Engineer: The surface this nanobody covers spans two helices, nearby loops and a bit of strand on the DNA polymerase beta domain protein region from an unclassified Roseiflexus.

The target sequence is MTSVEIRINDVLGAEPGIAAVLLFGSAVRGRLRPDSDIDVATLFEHSAIPGIEERLALRQRLEEAVQRDVDLIVLNDAPTILAFQALRYGRLIACPRPRVYHEFVMRLVTEYADFKRIRKPIEDALIRRSMLQ

The starting nanobody is EVQLVESGGGLVQPGGSLRLSCVGSGRDISYYAMGWYRQAPGQEPEFLARIASSGYTDYADSVKGRFTISRDLAKSTVYLQMDYLKPEDTAVYYCNAYNNVRNEEAWGQGTQVTVSS

Predicted starting complex, target first:
Amino acid sequence: MTSVEIRINDVLGAEPGIAAVLLFGSAVRGRLRPDSDIDVATLFEHSAIPGIEERLALRQRLEEAVQRDVDLIVLNDAPTILAFQALRYGRLIACPRPRVYHEFVMRLVTEYADFKRIRKPIEDALIRRSMLQ
Amino acid sequence: EVQLVESGGGLVQPGGSLRLSCVGSGRDISYYAMGWYRQAPGQEPEFLARIASSGYTDYADSVKGRFTISRDLAKSTVYLQMDYLKPEDTAVYYCNAYNNVRNEEAWGQGTQVTVSS
């Protein structure tokens, strides 16, 4: 685990109800640059979902810890397509509450399948890739 | 490993105020959720207040409006301001630090608070 990943996990481990942490976006797509923005996706227990002010403070704290810009996504209320992309292209770097995470993933896949007109070819591809990784 | 030392306990009259301090050393406390708990003899431990790495605070219903958690990161210190103290607030008060991703937890030695006329 890289020092950046360690520092992200240190900050998020001190947030109540943290269930999972993923990295995604350009940091995951292969060519990782030292000065690139970091996309961080987080999942919380339902009772501990941070409000707007806490999310702003948390993003700032993460940026201080890693010394670069951070995009923070709270999966609990992210748009379904964005959440699905985070799971598809992201890498899980911490999972303190695995049951919460697995239940979220199952619900997200169902929601995505239910709302898409061309969902079957896309759903099959995404589920197969998620299961293999 | 983070080490915690509480201070500021003592004897106070009902309706009075007291401020507890918890000094952390060994590690940067900004990477920990810092909290206060209390335990009276023969009772279960009770959560009181917590401050996350982000600065977000939580309180138990029993102390909302009377107790305030805060921190001064430059002094590596977490505070519990206790106002309108009652005899039922009598207990040993403990400072706690944890990080759930690292599975780390530390406790202070405790400081006695006695509320009596």

Numbering is sequential along each chain, with no antibody scheme. How do the two fit together?

Analyst: The binder's CDR1 lies against target D10, V11, A14 and R61. CDR2 runs from target A14, E15 and P16 across to the helix bearing E54, A57, L58 and R61. CDR3 covers target N9, D10, G13, A94 and P96. All structures and binding changes here come from computation, with nothing measured at the bench.

Engineer: In the binder's CDR3, V101 nestles among target N9, G13, A94 and P96. What does V101S do?

Analyst: It is predicted to be severely damaging, and the variant has no reliable placement on the target. Serine is smaller and polar, so it probably cannot fill this largely nonpolar patch. The starting sequence remains the working design.

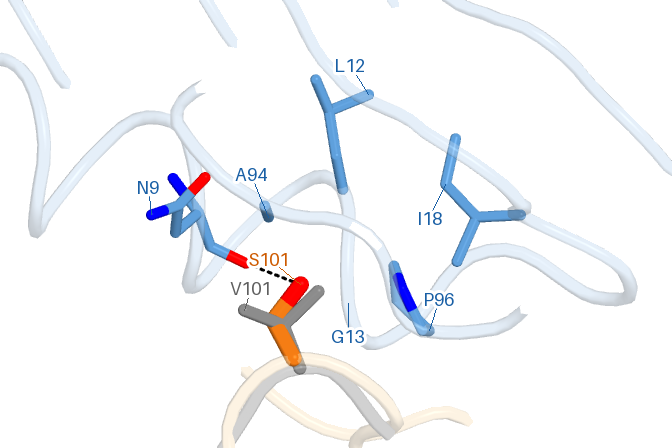
V101S near target N9, G13, A94 and P96, with the old side chain gray, the new one orange and target residues blue. The close-ups each come from a single predicted structure, whose polar contacts are dashed; the text goes by what most predictions agree on, which may be fewer bonds.

Engineer: Binder R50, in CDR2, rests against target P16. What about R50M?

Analyst: This mutation is predicted to be very damaging, leaving the binding arrangement uncertain. Methionine keeps a long, greasy chain, so arginine's charge or flat end group may matter, though the proline contact alone doesn't explain the loss. R50 stays.

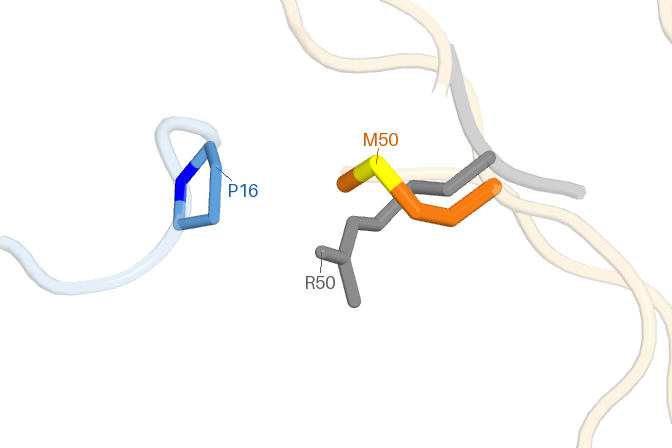
R50M beside target P16.

Engineer: Binder S53, also in CDR2, hydrogen bonds to target R61, and its backbone pairs with that of target A14. How does S53N fare?

Analyst: Heavy damage is predicted, and no convincing complex emerges. Asparagine can hydrogen bond too, so its extra bulk is the likelier problem. The serine is kept.

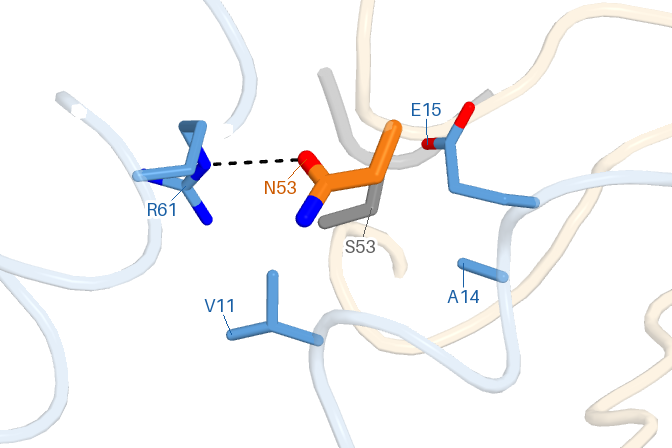
S53N among target V11, A14, E15 and R61.

Engineer: D58 in the binder's CDR2 only grazes target P16. What happens with D58N?

Analyst: It is predicted to be highly advantageous and joins the working design. N58 has no consistent contact with the target, and binder S54 loses a backbone hydrogen bond to target E15, so the contacts don't account for the gain. Removing a negative charge might suit a loop that faces target E15 and E54.

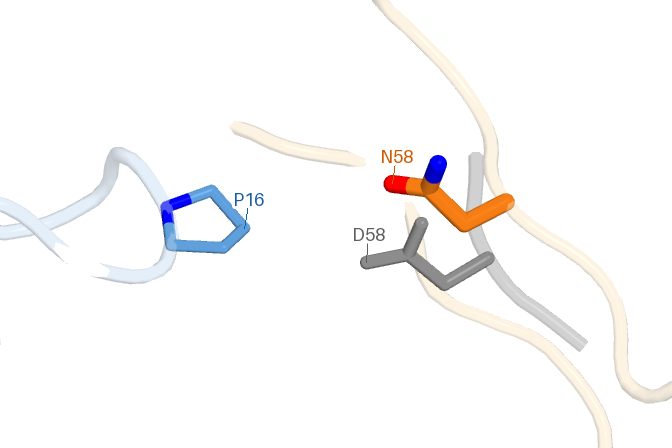
D58N with target P16.

Engineer: In CDR1, binder A33 sits against target A14. And A33L?

Analyst: Leucine is predicted to be advantageous, so the working design now carries A33L/D58N. L33 reaches both target A14 and P16, while binder S53 picks up target V11 and binder N100 picks up target P96. The longer hydrophobic side chain seems to fill space that alanine leaves empty.

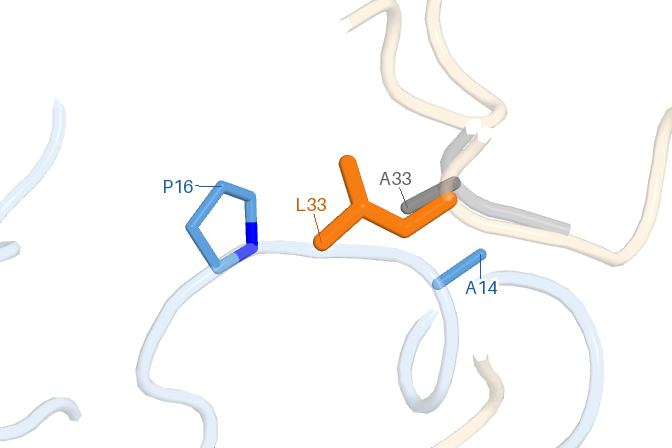
A33L next to target A14 and P16.

Engineer: Binder S54, in CDR2, hydrogen bonds to target E15 and lies against A57 and L58. What comes of S54K?

Analyst: It is predicted to be badly damaging, with no dependable binding geometry. Lysine could in principle pair with E15, but it is probably too long for a site this close to the helix, where target R61 could also repel it. The working design keeps S54.

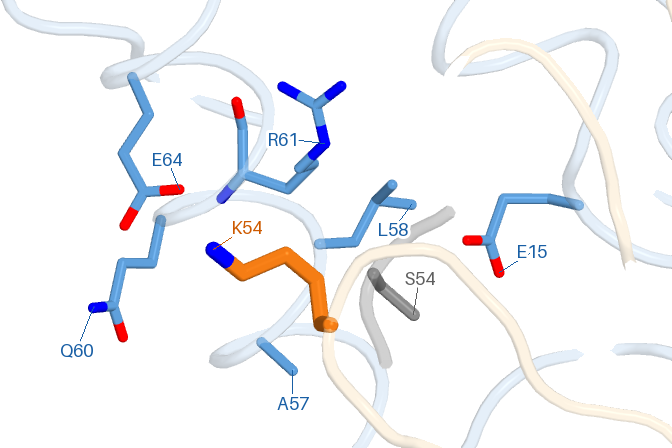
S54K laid onto the earlier design's pose, near target E15, A57, L58 and R61.

Engineer: Back at binder V101, with its contacts to target N9, G13, A94 and P96, what does V101M give?

Analyst: Methionine is predicted to be tolerated, with essentially no change, and valine stays. M101 keeps those neighbors and adds target L12 and I18, while binder S53 loses target V11. Taken with the serine variant, this suggests the patch needs a hydrophobic side chain but gives no extra reward for a longer one.

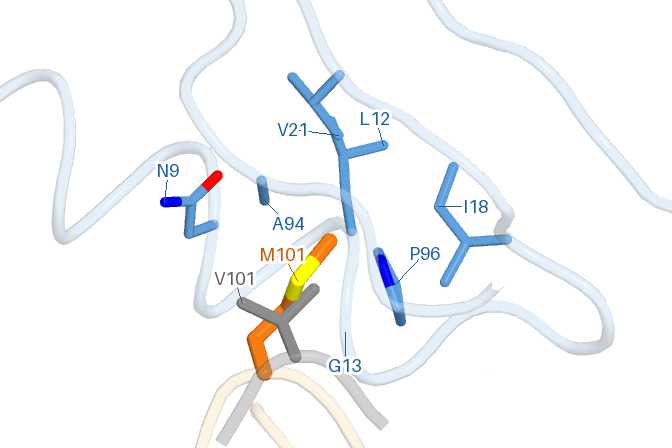
V101M with target N9, L12, G13, I18, A94 and P96.

Engineer: In the working design, binder S53 touches target V11 and hydrogen bonds to R61. What about S53L?

Analyst: The mutation is predicted to be strongly damaging and is dropped. L53 contacts target V11, A14 and R61 and makes backbone hydrogen bonds with A14 and E15, but the hydrogen bonding to R61 is gone. Other contacts shift too: binder R50 leaves target P16, and binder S54 trades target A57 for E54. The larger residue appears to push CDR2 out of its seat.

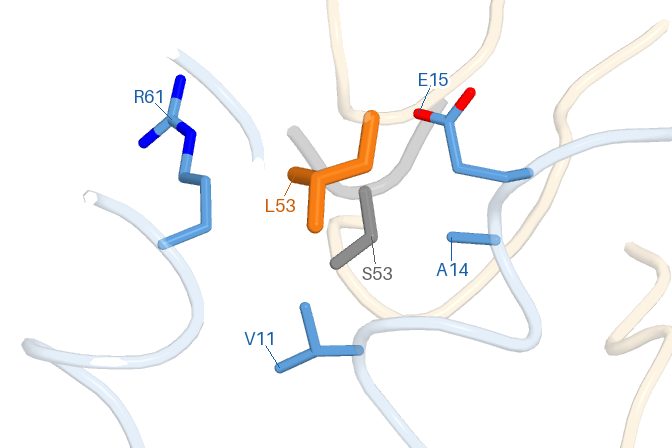
S53L amid target V11, A14, E15 and R61.

Engineer: Next door, binder A52 makes only glancing contact with target A14, E15 and P16. How does A52N compare?

Analyst: It is predicted to be damaging, so alanine remains. N52 hydrogen bonds to target E15 and E54, but binder S54 loses its own bond to E15 and its contact with L58, and binder V101 loses target P96. The new bonds seem to come at the expense of a better existing arrangement.

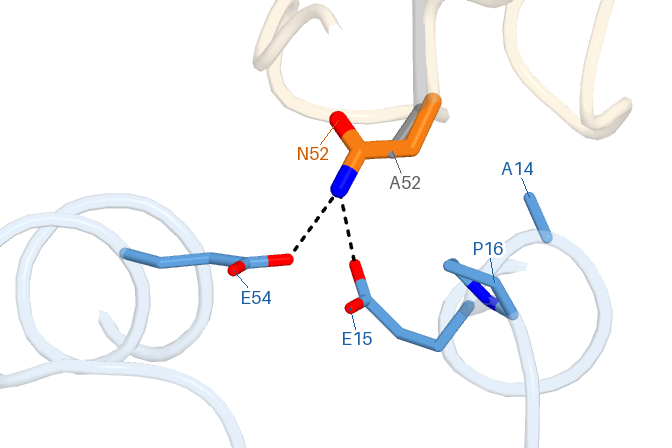
A52N near target A14, E15, P16 and E54.

Engineer: Binder L33 covers target A14 and P16. What is the effect of L33W?

Analyst: A large, damaging effect is predicted, and the variant's position on the target becomes unclear. The space that accommodates leucine is probably too small for tryptophan's rigid double ring. Leucine is retained.

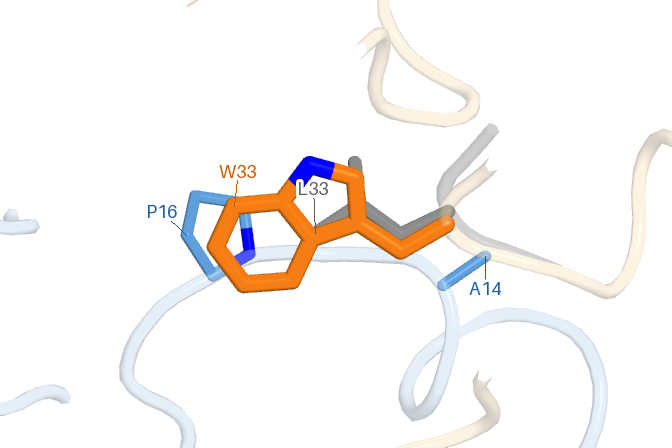
L33W beside target A14 and P16.

Engineer: Y98, in the binder's CDR3, just brushes target G13 and A14. What does Y98K do?

Analyst: It is predicted to be advantageous, making the working design A33L/D58N/Y98K. K98 stays just as peripheral, and binder N100 loses its contact with target P96, so direct contacts offer no explanation. A change in loop shape is possible, as is a longer-range attraction to acidic target residues such as D10 and E15.

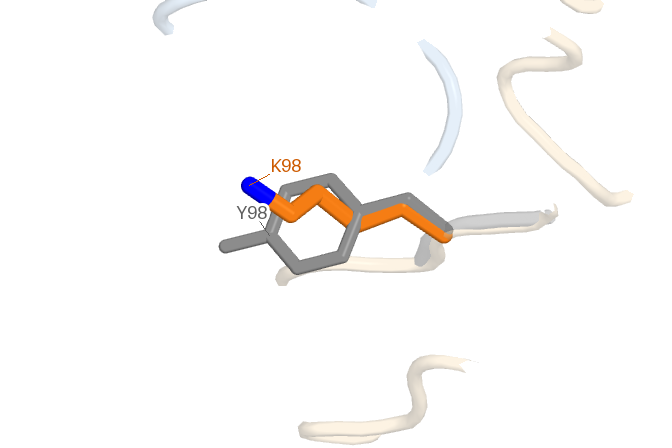
Y98K, with no target residue close enough to be drawn.

Engineer: In CDR1, binder Y32 has only a faint contact with target A14. And Y32N?

Analyst: That is predicted to be tolerated, scoring neither gain nor loss to speak of. N32 likewise only skims A14, which suggests the ring contributes little to the interface. The working design is unchanged.

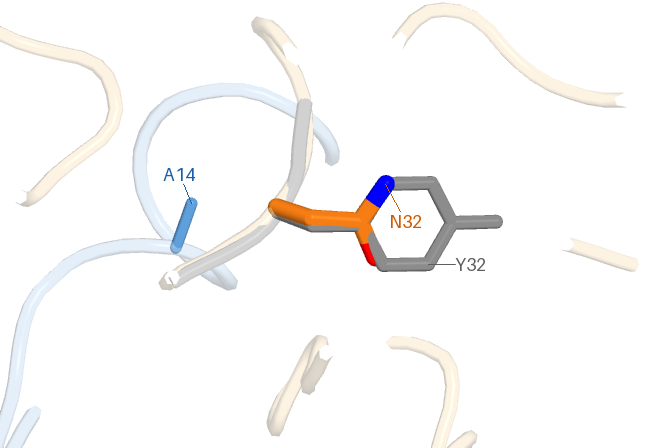
Y32N with target A14.

Engineer: Returning to binder S53, which lies against target V11 and hydrogen bonds to R61, how does S53H do?

Analyst: Histidine is predicted to be severely damaging and is not adopted. H53 still hydrogen bonds to R61 and leans on it, but loses V11. Binder R50, S54 and V101 also lose target P16, A57 and P96, respectively. With asparagine, leucine and histidine all costly, size looks like the shared problem, even when a bond to R61 survives.

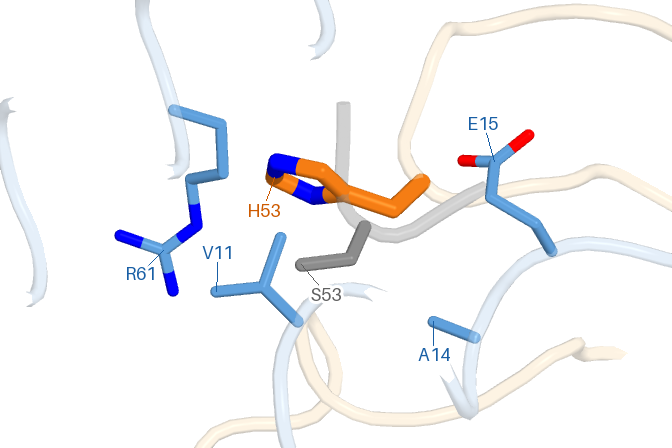
S53H among target V11, A14, E15 and R61.

Engineer: What about S54Y, replacing the binder serine that bonds to target E15 and touches A57 and L58?

Analyst: This variant is predicted to be very damaging, so S54 stays. Y54 lies against E15 and A57, without the hydrogen bond or the L58 contact, and binder S53 loses both target V11 and its bond to R61. The ring likely carries its hydroxyl too far out to stand in for serine's, and crowds its neighbor.

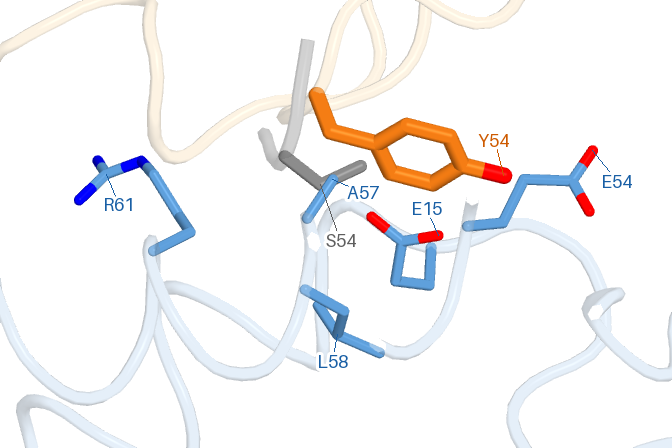
S54Y with target E15, E54, A57, L58 and R61.

Engineer: And L33P, at the binder leucine resting on target A14 and P16?

Analyst: Proline is predicted to be deeply damaging, with no trustworthy model of the complex. It lacks leucine's reach, but so does the original alanine, so its constrained backbone and missing amide hydrogen are the likelier cause. L33 remains.

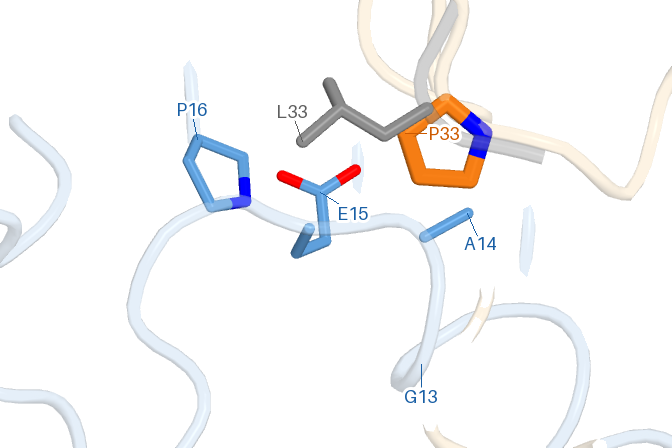
L33P laid onto the earlier design's pose, near target G13, A14, E15 and P16.

Engineer: How does S54V change things, given binder S54's bond to target E15 and its contacts with A57 and L58?

Analyst: It is predicted to be damaging, though less so than lysine or tyrosine, and is left out. V54 keeps A57 and L58 and adds target R61, but its side chain cannot hydrogen bond to E15, and binder S53 loses target V11. Together, these variants suggest that both small size and a well-placed hydroxyl matter.

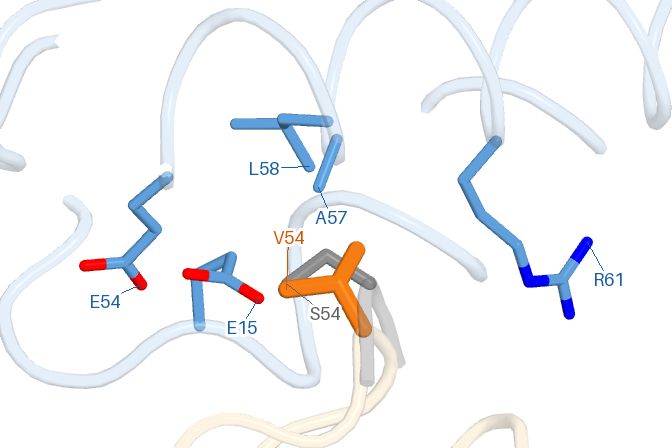
S54V near target E15, E54, A57, L58 and R61.

Engineer: Binder S30, in CDR1, hydrogen bonds to target R61. What happens with S30N?

Analyst: The swap is predicted to be tolerated and about neutral, so serine stays. N30 bonds to R61 through its backbone, while binder S53 loses target V11. That backbone bond may be why the side chain can change at little cost.

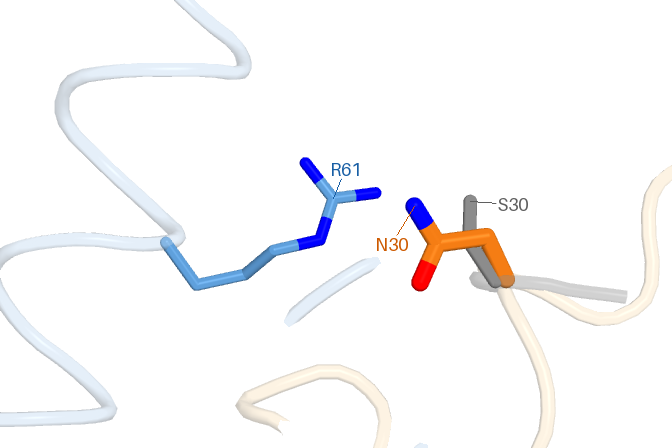
S30N beside target R61.

Engineer: Binder Y31, in CDR1, lies over target D10 and V11 and in the working design also hydrogen bonds to R7. What does Y31R bring?

Analyst: Arginine is predicted to be damaging, and tyrosine is kept. R31 forms a salt bridge with D10 but gives up R7 and V11. Binder S53 loses target V11 and its bond to R61, gaining a backbone bond to E15. The salt bridge apparently cannot replace the ring's fit, perhaps because binder R102 already pairs with D10.

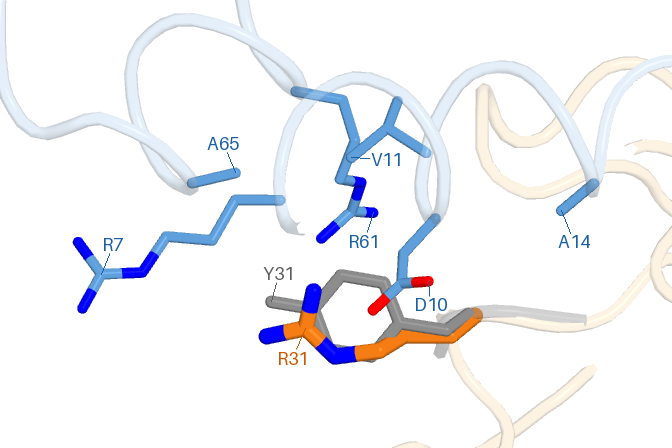
Y31R with target R7, D10, V11, A14 and R61.

Engineer: Which design comes out best overall?

Analyst: The one carrying A33L/D58N/Y98K. It is predicted to bind far better than the start, with a confidently modelled interface.

Its sequence is EVQLVESGGGLVQPGGSLRLSCVGSGRDISYYLMGWYRQAPGQEPEFLARIASSGYTNYADSVKGRFTISRDLAKSTVYLQMDYLKPEDTAVYYCNAKNNVRNEEAWGQGTQVTVSS

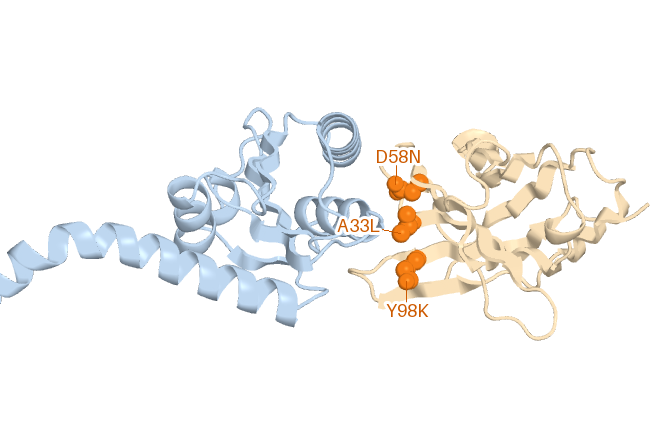
The whole final complex, with the target pale blue, the binder pale orange and the side chains that differ from the start as orange spheres.

Engineer: So what does this target want from a binder?

Analyst: The predictions favor hydrophobic side chains of moderate size at two binder positions: leucine at 33, over target A14 and P16, and valine or methionine at 101, among target N9, G13, A94 and P96. In CDR2 they favor small residues, with alanine at 52 and serines at 53 and 54 bonding to target R61 and E15. They also favor keeping binder R50 against target P16 and binder Y31 over target D10 and V11.

Binder Y56, N99, N100 and R102 complete the modelled interface at target E54, D10 and G13, but no variant tests them. Binder positions 30 and 32 accept asparagine. At the margins, N58 and K98 are favored, possibly because each makes the binder less negative, though added positive charge at 31 or 54 is unfavorable.

The changes to avoid are extra bulk at binder 52 to 54, tryptophan or proline at 33, a small polar residue at 101, and any new hydrogen bond or salt bridge that displaces the existing fit.